Target, the biotin carboxyl carrier protein subunit of acetyl-CoA carboxylase (possibly one domain of it), from the Terrabacteria group: MEIVAPLTGNVWRILVSEGDVVSAGDTLVILESMKMEINVDTVFDGTVVKILKQEGEMVQGDEPLIILD
Starting binder, a nanobody: EVQLVESGGGLVQPGGSLRLSCAASGFTVSSYLMAWFRQAPGKEREGVSGIILRVNFTYYADSVKGRFTISSDNAKNTVYLQMNSLRPEDTAVYYCARVDESELDSPYDLDGIYWGKGTLVTVSS

Predicted starting complex, target first:
């Protein structure tokens, strides 16, 4: 399962680590866009398998950020 | 031609409510990121809320979460901002914006945004 960026922005914070257990509604990433902080929440329960991006990296909408199992 | 026309601003007492409207023409609101920004006197323009209909995503500034709700009526090509529990610090000119994400080069840059004329909201006793 992939958690994707909902819009274009800069990865400001990654709030989880590989191996973390998450629940639907949890914020995994904070993006910066248009001078705002925008939360990227999971819609899935799961375990963080892989984090595909780094803090400071620009991403485009629909780009994968995190893989859950 | 692209036009964004805001309405619904006015004077309201603290704790009150207003509903802002943004009527768009020259493009389809469902095809873009549509957003509300505001600018208080002497302050920089700041983001308030946005909606991306294509992916069913909305976002809010922390200062307005739980009080403001963004929505759209695609048949009317119109975006709304329902503002509840208004506070004096919400006093500002509110701007509707169309955002072309392909024009965003930086999170600190508002280039690539098409602005409406603005509507004044004053929250005061």
């Amino acid at each position: 399962m992939e958690i994707v960026a909902p819009l274009t922005g800069n990865v400001w914070r990654i709030l989880v680590s590989e191996g973390d257990v998450v629940s639907a509604g949890d914020t995994l990433v904070i993006l910066e866009s248009m001078k705002m902080e925008i939360n990227v929440d999971t819609v899935f329960d799961g375990t963080v398998v892989k984090i595909l991006k780094q803090e400071g990296e620009m991403v485009q909408g629909d780009e994968p950020l995190i893989i859950l199992d | 031609e692209v036009q964004l026309v805001e309405s619904g601003g006015g004077l309201v007492q603290p704790g009150g409510s207003l509903r802002l409207s943004c009527a768009a023409s020259g493009f389809t609101v469902s095809s873009y990121l549509m957003a509300w920004f505001r600018q208080a006197p002497g302050k920089e323009r700041e983001g308030v809320s946005g909606i991306i209909l294509r992916v069913n995503f909305t976002y809010y500034a922390d200062s307005v979460k739980g009080r403001f709700t963004i929505s759209s009526d695609n048949a009317k090509n119109t975006v709304y901002l329902q503002m509840n529990s208004l506070r004096p610090e919400d006093t500002a000119v509110y701007y509707c914006a169309r955002v072309d994400e392909s024009e965003l080069d930086s999170p600190y840059d508002l280039d690539g945004i098409y602005w409406g004329k603005g509507t004044l909201v004053t929250v005061s006793s």

Residues are numbered sequentially along each chain shown, so the binder's numbers are not those of a standard antibody scheme. All structures and outcomes here are computed; none has been measured in an experiment.

The site on the target combines a greasy patch (L7, M34, M36, I38) with polar and charged neighbors (T8, N10, E32, S33, K35, D62). In the starting binder, L33 from CDR1 and I52, F57 and Y59 from CDR2 cover much of the greasy patch, while R54 forms a salt bridge with the target's D62. From CDR3, V99 and L110 lie against M34, E101 hydrogen-bonds to T8, and P107 and Y108 sit near E32. The starting binder is the first "current lead", and each mutant is compared with the lead of the moment.

### Y59E/D105Y

In the binder's CDR2, Y59 lies against the target's M34, M36 and I38. D105, in CDR3, only grazes M58. Is the Y59E/D105Y mutant predicted to bind the target more strongly?

No, it is predicted to bind far more weakly, and the current lead stays. The model finds no reliable placement for either new side chain. E59 would bring a negative charge to a greasy surface, which probably hurts, but D105Y changes at the same time and its share is unknown.

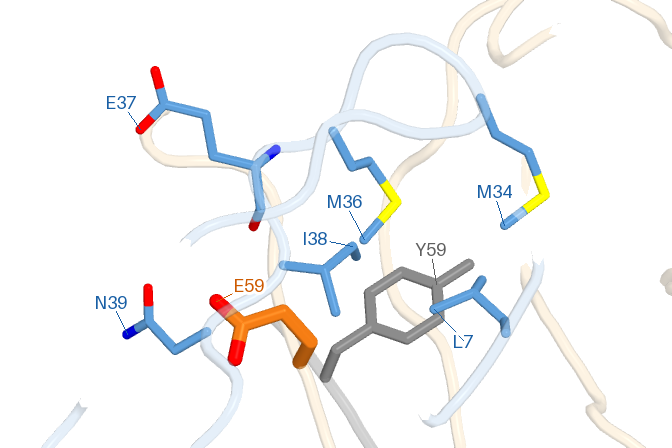
Close-up of Y59E, with the old side chain in gray, the new one in orange and the target's L7, M34, M36, E37, I38 and N39 in blue. Only one of the repeated predictions is pictured each time, with dashes for its possible hydrogen bonds; some don't hold up in repeat predictions, and the text doesn't count them.

### I52V

I52, in CDR2, rests on the target's L7. Valine is also greasy, but one carbon smaller. In which direction does I52V shift the predicted affinity?

Upward: the mutant is predicted to bind better, and I52V is carried into the new current lead. V52 still touches L7, and the binder's F57 and Y59 now reach L7 as well. The smaller side chain may let these neighbors settle closer.

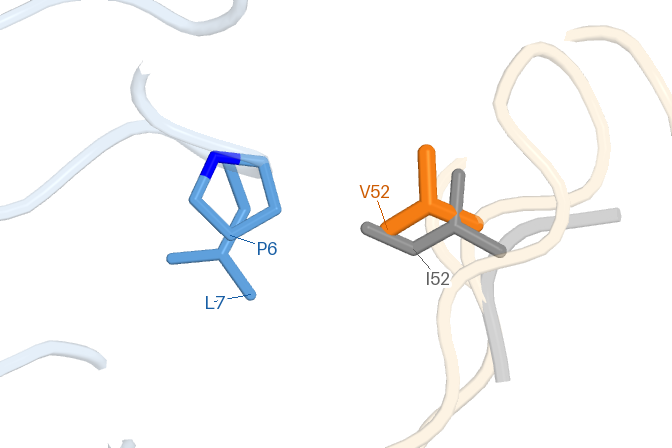
Close-up of I52V, with the target's P6 and L7.

### F57G

F57, in CDR2, packs against the target's P6, L7 and I38. Glycine has no side chain beyond a hydrogen. Does F57G push the predicted affinity up or down?

Down, and by a large margin, so the current lead stays. G57 has no dependable modelled position. The likely reason is simple: the edit removes a large greasy side chain from a greasy part of the target, with nothing to replace it.

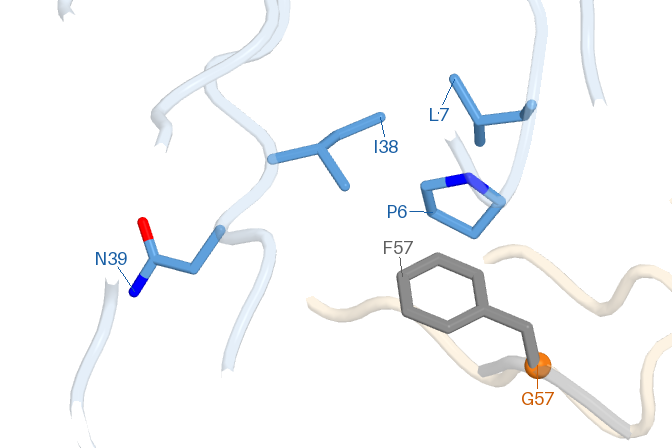
Close-up of F57G, with the mutant laid onto the earlier design's pose and the target's P6, L7, I38 and N39 shown.

### D105S

D105, in CDR3, has only a light contact with the target's M58. Serine is smaller and uncharged. Does D105S tend to improve or spoil predicted binding?

It seems to do neither, so the current lead stays. S105 keeps the same light contact with M58. A residue this marginal to the interface probably has little to lose when its charge goes.

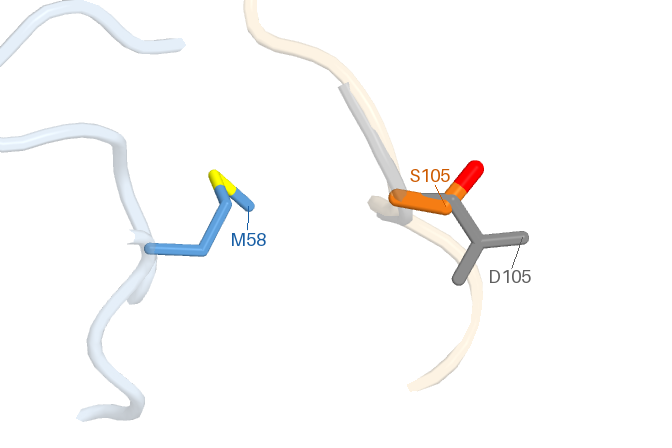
Close-up of D105S, with the target's M58.

### Y108F/L110Y

In CDR3, Y108 hydrogen-bonds to the target's E32 and packs against it, while L110 lies on M34 and K35. Y108F removes a hydroxyl; L110Y brings in a larger ring that has one. Does this pair leave the predicted affinity intact?

No, the predicted affinity drops, and the current lead stays. F108 packs on E32 and K35 but has lost the hydrogen bond, and Y110 keeps its predecessor's contacts. The binder's L104 also loses its contact with M34. The missing hydrogen bond may contribute, though the pair does not show which edit matters more.

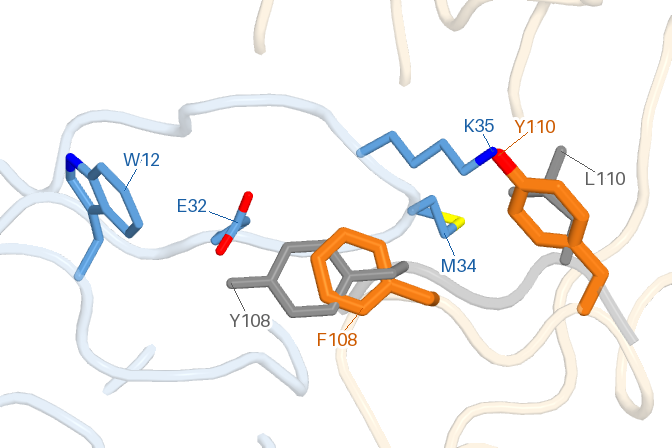
Close-up of Y108F and L110Y, with the target's W12, E32, M34 and K35.

### F57T/Y108F

F57 still covers the target's P6, L7 and I38, and Y108 still hydrogen-bonds to E32. Threonine is smaller and more polar than phenylalanine. Is F57T/Y108F a neutral change as far as predicted binding goes?

No, it is strongly detrimental, and the current lead stays. Neither new residue is placed with any certainty. Losing the large ring at 57 is a plausible cause, in line with F57G, but Y108F is present too and the damage cannot be divided between them.

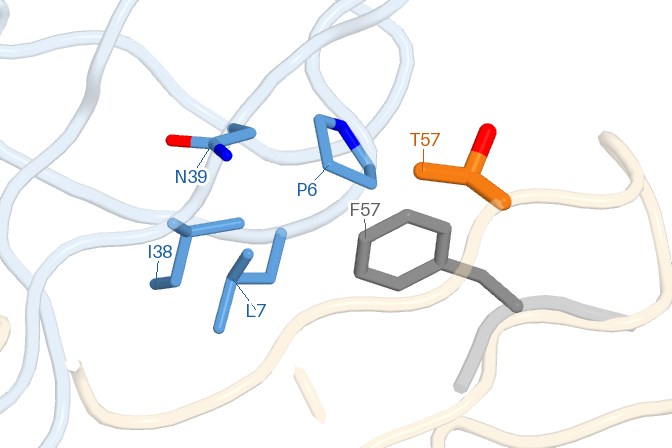
Close-up of F57T, with the target's P6, L7, I38 and N39.

### D105E

D105 is back in question, still at the edge of the target's M58. Glutamate keeps the negative charge on a longer side chain. Is the D105E mutant predicted to bind more strongly?

No, it appears comparable, and the current lead stays. E105 makes the same slight contact with M58. Like D105S, this edit suggests that neither charge nor length counts for much here.

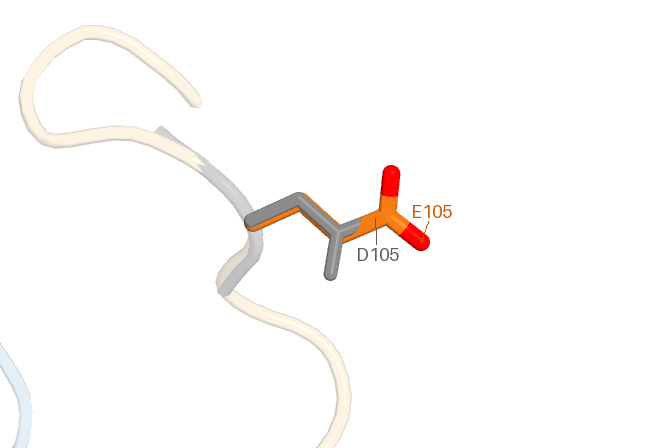
Close-up of D105E, where no target residue is close enough to be drawn.

### L33W/F57Y

L33, in CDR1, packs on the target's L7 and M34; F57 covers P6, L7 and I38. Both edits bring in aromatic residues, and tyrosine adds a hydroxyl. In which direction do they shift the predicted affinity?

Downward, and far, so the current lead stays. Yet W33 and Y57 keep all the old packing, and Y57 gains a hydrogen bond to the backbone of N39. The binder's L104 moves its contact from M34 to T8. These contacts do not explain so large a predicted loss, and the two edits are not separated.

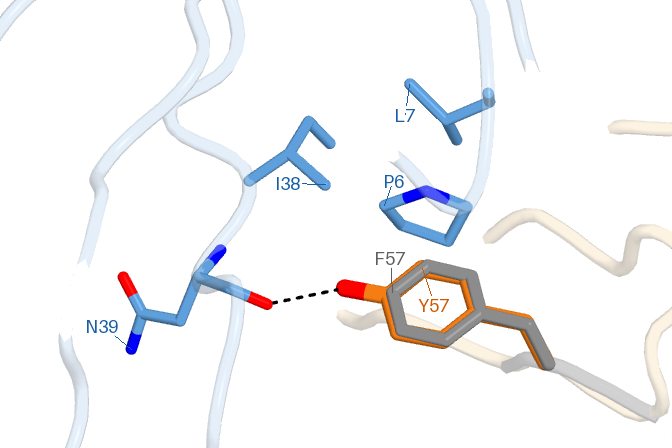
Close-up of F57Y, with the target's P6, L7, I38 and N39.

### V99R/I113L

V99, in CDR3, packs on the target's M34, while I113 has no steady contact with the target. One edit introduces a long, positively charged side chain; the other swaps one greasy residue for another. Does the pair push the predicted affinity up or down?

Up: the mutant is predicted to bind better, and both edits pass into the new current lead. R99 still packs on M34 and adds hydrogen bonds to S33 and to the backbone of T8. L113 only brushes M34. The binder's E101 gives up its packing on L7 and T8 but gains a hydrogen bond from its own backbone to T8. R99's new polar contacts probably help, although I113L has not been tested apart from them.

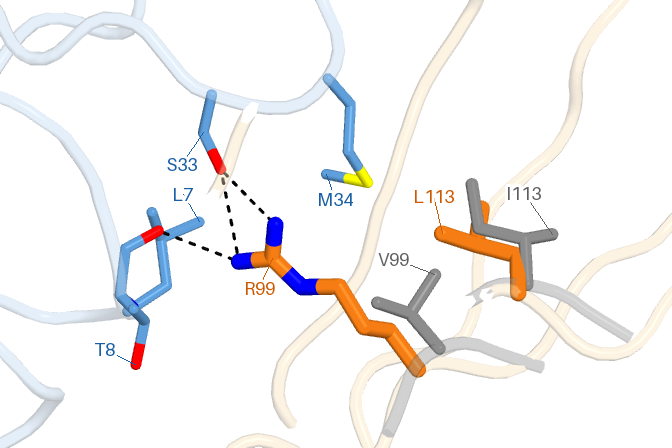
Close-up of V99R and I113L, with the target's L7, T8, S33 and M34.

### R54L/R99Y

R54, in CDR2, forms a salt bridge with the target's D62. R99 hydrogen-bonds to S33 and the backbone of T8, and packs on M34. Both edits remove a positive charge. Do they tend to improve or spoil predicted binding?

They spoil it badly, and the current lead stays. The model is unsure where either L54 or Y99 sits. Losing two charged, hydrogen-bonding side chains at once may be the cause, but the pair cannot show which loss matters more.

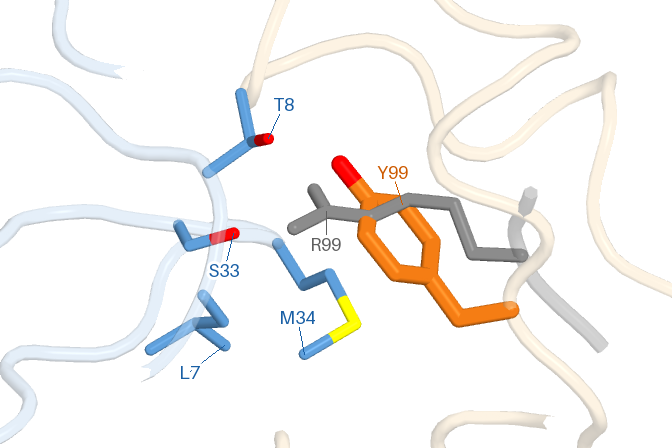
Close-up of R99Y, with the target's L7, T8, S33 and M34.

### E101I

E101, in CDR3, hydrogen-bonds to the target's T8 through both its side chain and its backbone. Isoleucine is greasy and uncharged. Does E101I leave the predicted affinity intact?

No, the predicted affinity drops sharply, and the current lead stays. I101 only skims T8, and the binder's V52 and Y59 lose their contacts with L7. Isoleucine's side chain cannot form hydrogen bonds, which probably explains much of the loss.

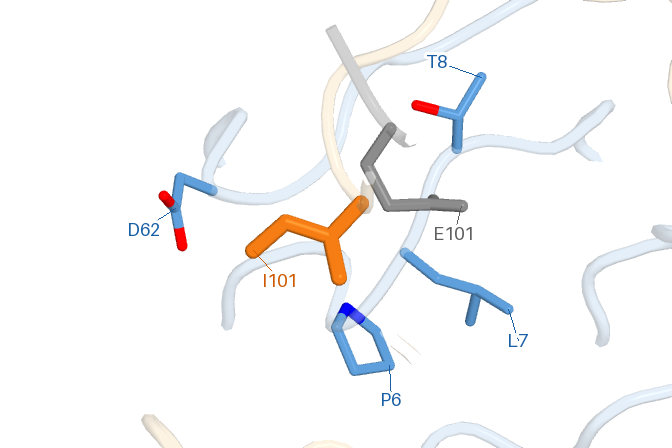
Close-up of E101I, with the target's P6, L7, T8 and D62.

### L104Y/S106D

In CDR3, L104 packs on the target's T8 and S106 lightly touches M58. The edits bring in an aromatic ring and a negative charge. Is this a neutral change for predicted binding?

Yes, about neutral, so the current lead stays. Y104 shifts to a faint contact with Q60, D106 has no lasting contact, and E101's backbone hydrogen bond to T8 disappears. The original contacts at 104 and 106 may simply contribute little.

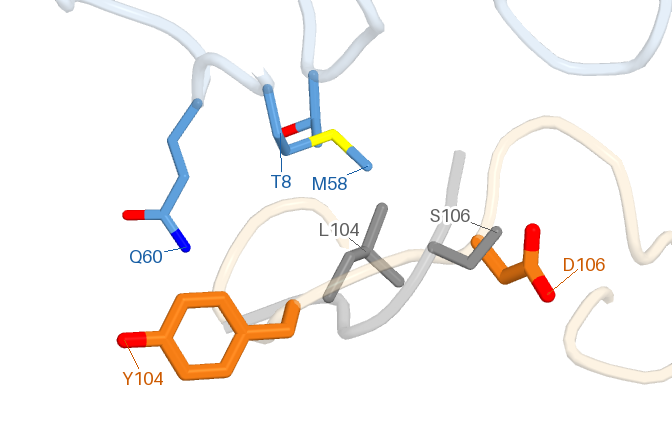
Close-up of L104Y and S106D, with the target's T8, M58 and Q60.

### R99W

R99 changes alone this time, giving up its hydrogen bonds to the target's S33 and T8 backbone for a large aromatic ring. Is the R99W mutant predicted to bind more strongly?

No, it is predicted to bind far more weakly, and the current lead stays. W99 packs on T8 and M34, but the hydrogen bonds are gone. The binder's F57 and Y59 also lose touch with L7. Packing alone apparently does not make up for arginine's polar contacts.

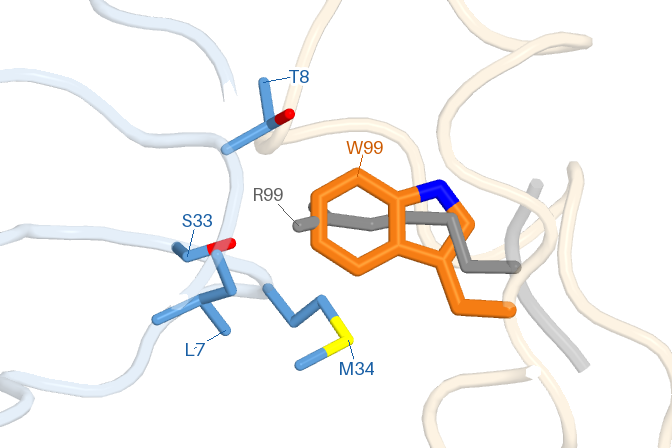
Close-up of R99W, with the target's L7, T8, S33 and M34.

### Y59I/P107Q

Y59 now packs on the target's L7, M34, M36 and I38. P107, in CDR3, touches G9, N10, S33 and M58 and shares a backbone hydrogen bond with M34. In which direction does Y59I/P107Q shift the predicted affinity?

Downward, by a large step, so the current lead stays. I59 keeps only M36 and I38, and Q107 has no steady contact. A salt bridge between the binder's E44 and the target's K35 appears, without rescuing the prediction. Isoleucine is greasy but has no aromatic ring, which may be why it covers less; this pair alone cannot settle the matter.

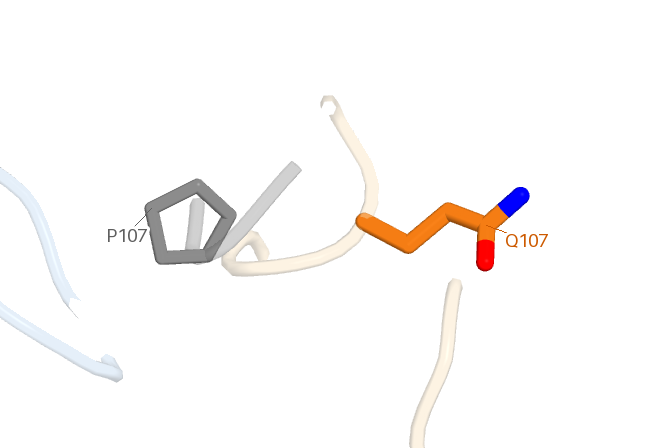
Close-up of P107Q, with the old binder laid onto the new pose and no target residue close enough to be drawn.

### R54Y/E101Q

R54 holds its salt bridge with the target's D62, and E101 its hydrogen bonds to T8. Both edits remove a charge, though glutamine is nearly the same size as glutamate. Does the pair push the predicted affinity up or down?

Down, and heavily, so the current lead stays. Neither Y54 nor Q101 has a trustworthy modelled position. The loss of charge at either site could be responsible, and nothing here separates them.

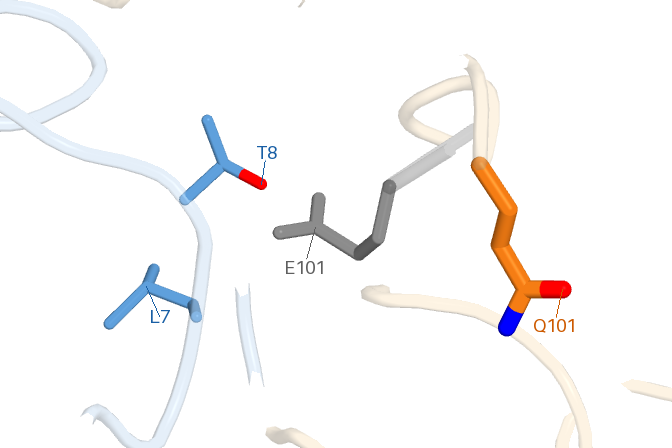
Close-up of E101Q, with the target's L7 and T8.

### P107Q

P107Q returns without Y59I. P107 still touches the target's G9, N10, S33 and M58 and bonds to M34 through its backbone. Does the edit improve or spoil predicted binding?

It seems to do neither, and the current lead stays. Q107 has no steady contact, but the binder's Y108 gains a backbone hydrogen bond with M34 and packs on M58, while L113 packs on M34. These gains may offset what is lost. The result also points to Y59I as the main source of the earlier pair's large predicted loss.

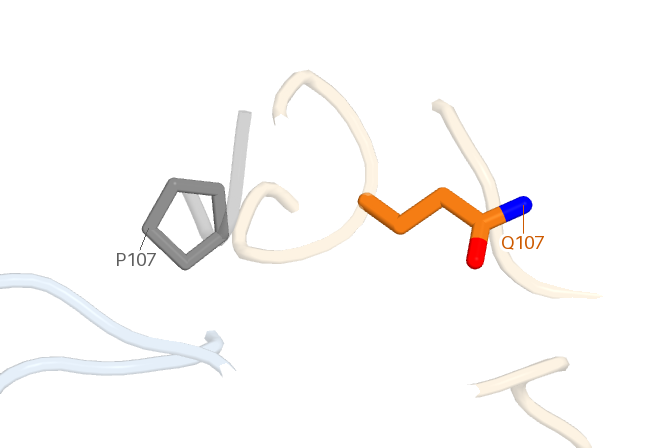
Close-up of P107Q, with the old binder laid onto the new pose and no target residue close enough to be drawn.

### E101D

Aspartate keeps E101's negative charge on a side chain one carbon shorter. E101 is still hydrogen-bonded to the target's T8. Does E101D leave the predicted affinity intact?

No, the predicted affinity drops, though less severely than with E101I, and the current lead stays. D101 keeps every hydrogen bond to T8 and even packs on it, so the contacts do not account for the loss. The shorter side chain may fit less well, but that is only a guess.

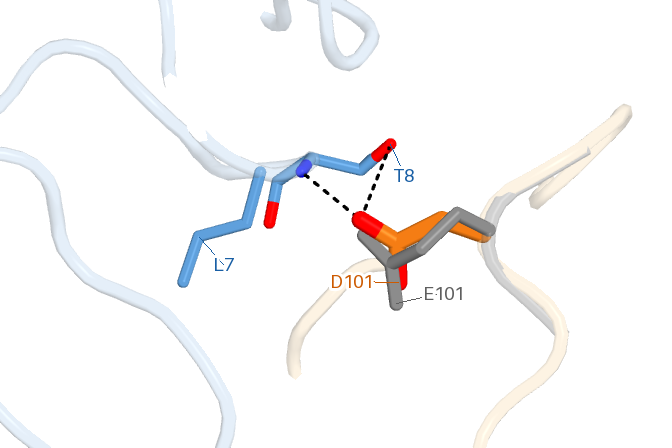
Close-up of E101D, with the target's L7 and T8.

### Y59H/L113I

Y59 packs on the target's L7, M34, M36 and I38, and L113 just reaches M34. Histidine has a smaller, more polar ring than tyrosine. Is this a neutral change for predicted binding?

No, it is strongly detrimental, and the current lead stays. The model cannot place H59 or I113 with confidence. A smaller, more polar ring probably suits this greasy surface poorly, though L113I may also contribute.

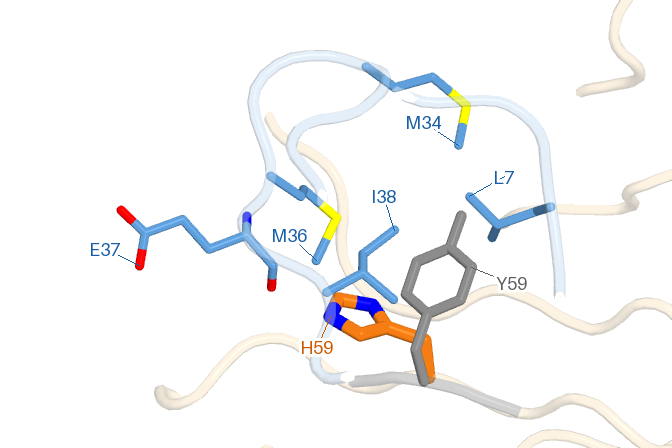
Close-up of Y59H, with the mutant laid onto the earlier design's pose and the target's L7, M34, M36, E37 and I38 shown.

### R54Y/L104T

R54 forms its salt bridge with the target's D62, and L104 packs on T8. One edit trades a charge for a ring; the other trades a greasy side chain for a smaller, polar one. Is the R54Y/L104T mutant predicted to bind more strongly?

Yes, it is predicted to bind better, and both edits enter the lead. Y54 merely grazes D62, so the salt bridge is gone. T104 still packs on T8 and gains a backbone hydrogen bond to Q60. The binder's E101 packs on L7 again, and Y108 forms backbone hydrogen bonds with M34 and K35. These new contacts may outweigh the lost salt bridge, but the edits are not separated.

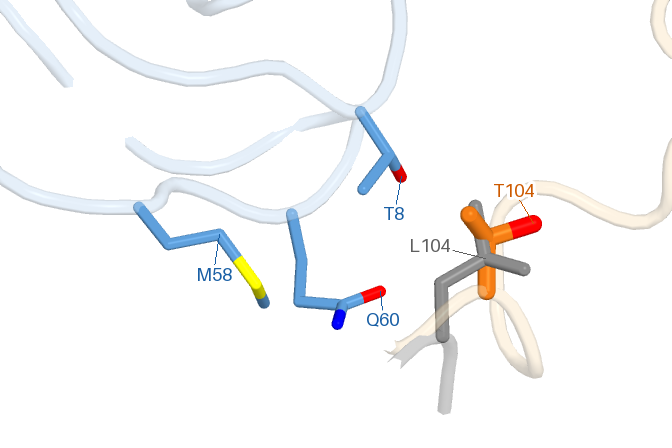
Close-up of L104T, with the target's T8, M58 and Q60.

### The final design

This last lead is the best design overall. It carries I52V, R54Y, V99R, L104T and I113L, and is predicted to bind far better than the starting binder.

Final binder: EVQLVESGGGLVQPGGSLRLSCAASGFTVSSYLMAWFRQAPGKEREGVSGIVLYVNFTYYADSVKGRFTISSDNAKNTVYLQMNSLRPEDTAVYYCARRDESETDSPYDLDGLYWGKGTLVTVSS

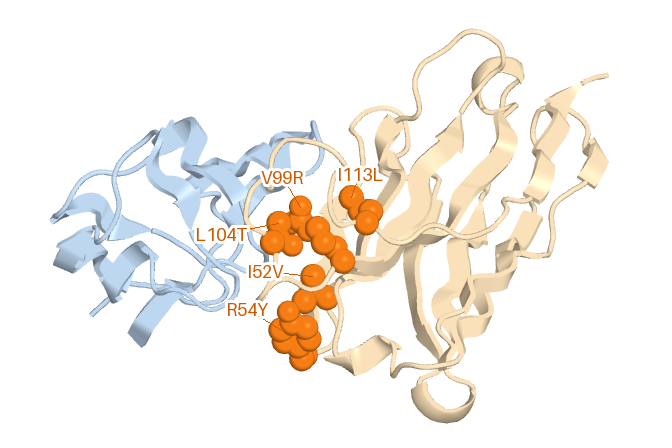
The whole final complex, with the target in pale blue, the binder in pale orange and the side chains that differ from the start as orange spheres.

### What this target wants from a binder

The predictions favor large aromatic side chains in CDR2 over the target's greasy patch. Y59 is the clearer case: glutamate, isoleucine and histidine all come with large predicted losses, and the neutral result for P107Q alone makes isoleucine the likely culprit in its pair. At 57, glycine alone is very costly. Threonine and tyrosine also appear in much weaker mutants, but only alongside other edits, so phenylalanine is the safe choice. At 52, a small greasy valine is preferred to isoleucine.

Near T8 and S33, the predictions favor polar side chains that can hydrogen-bond. R99 suits this spot, and tryptophan in its place is poor even though it packs well. E101 is best kept: isoleucine costs a lot, aspartate costs less, and glutamine is tested only in a failing pair.

Other positions are more forgiving. Position 105 accepts serine or glutamate, and 107 accepts glutamine. Position 104 takes threonine in the best design and tyrosine in a neutral pair. The salt bridge from R54 to the target's D62 looks dispensable, at least when L104T is present. L33, Y108 and L110 are changed only in losing pairs, so their own importance remains open, and keeping them is the cautious course.

What to avoid, then, is a charged or undersized side chain at 59, an emptied position 57, and a greasy replacement for R99 or E101. A preserved contact is no guarantee either: L33W/F57Y and E101D keep theirs and are still predicted to bind less well.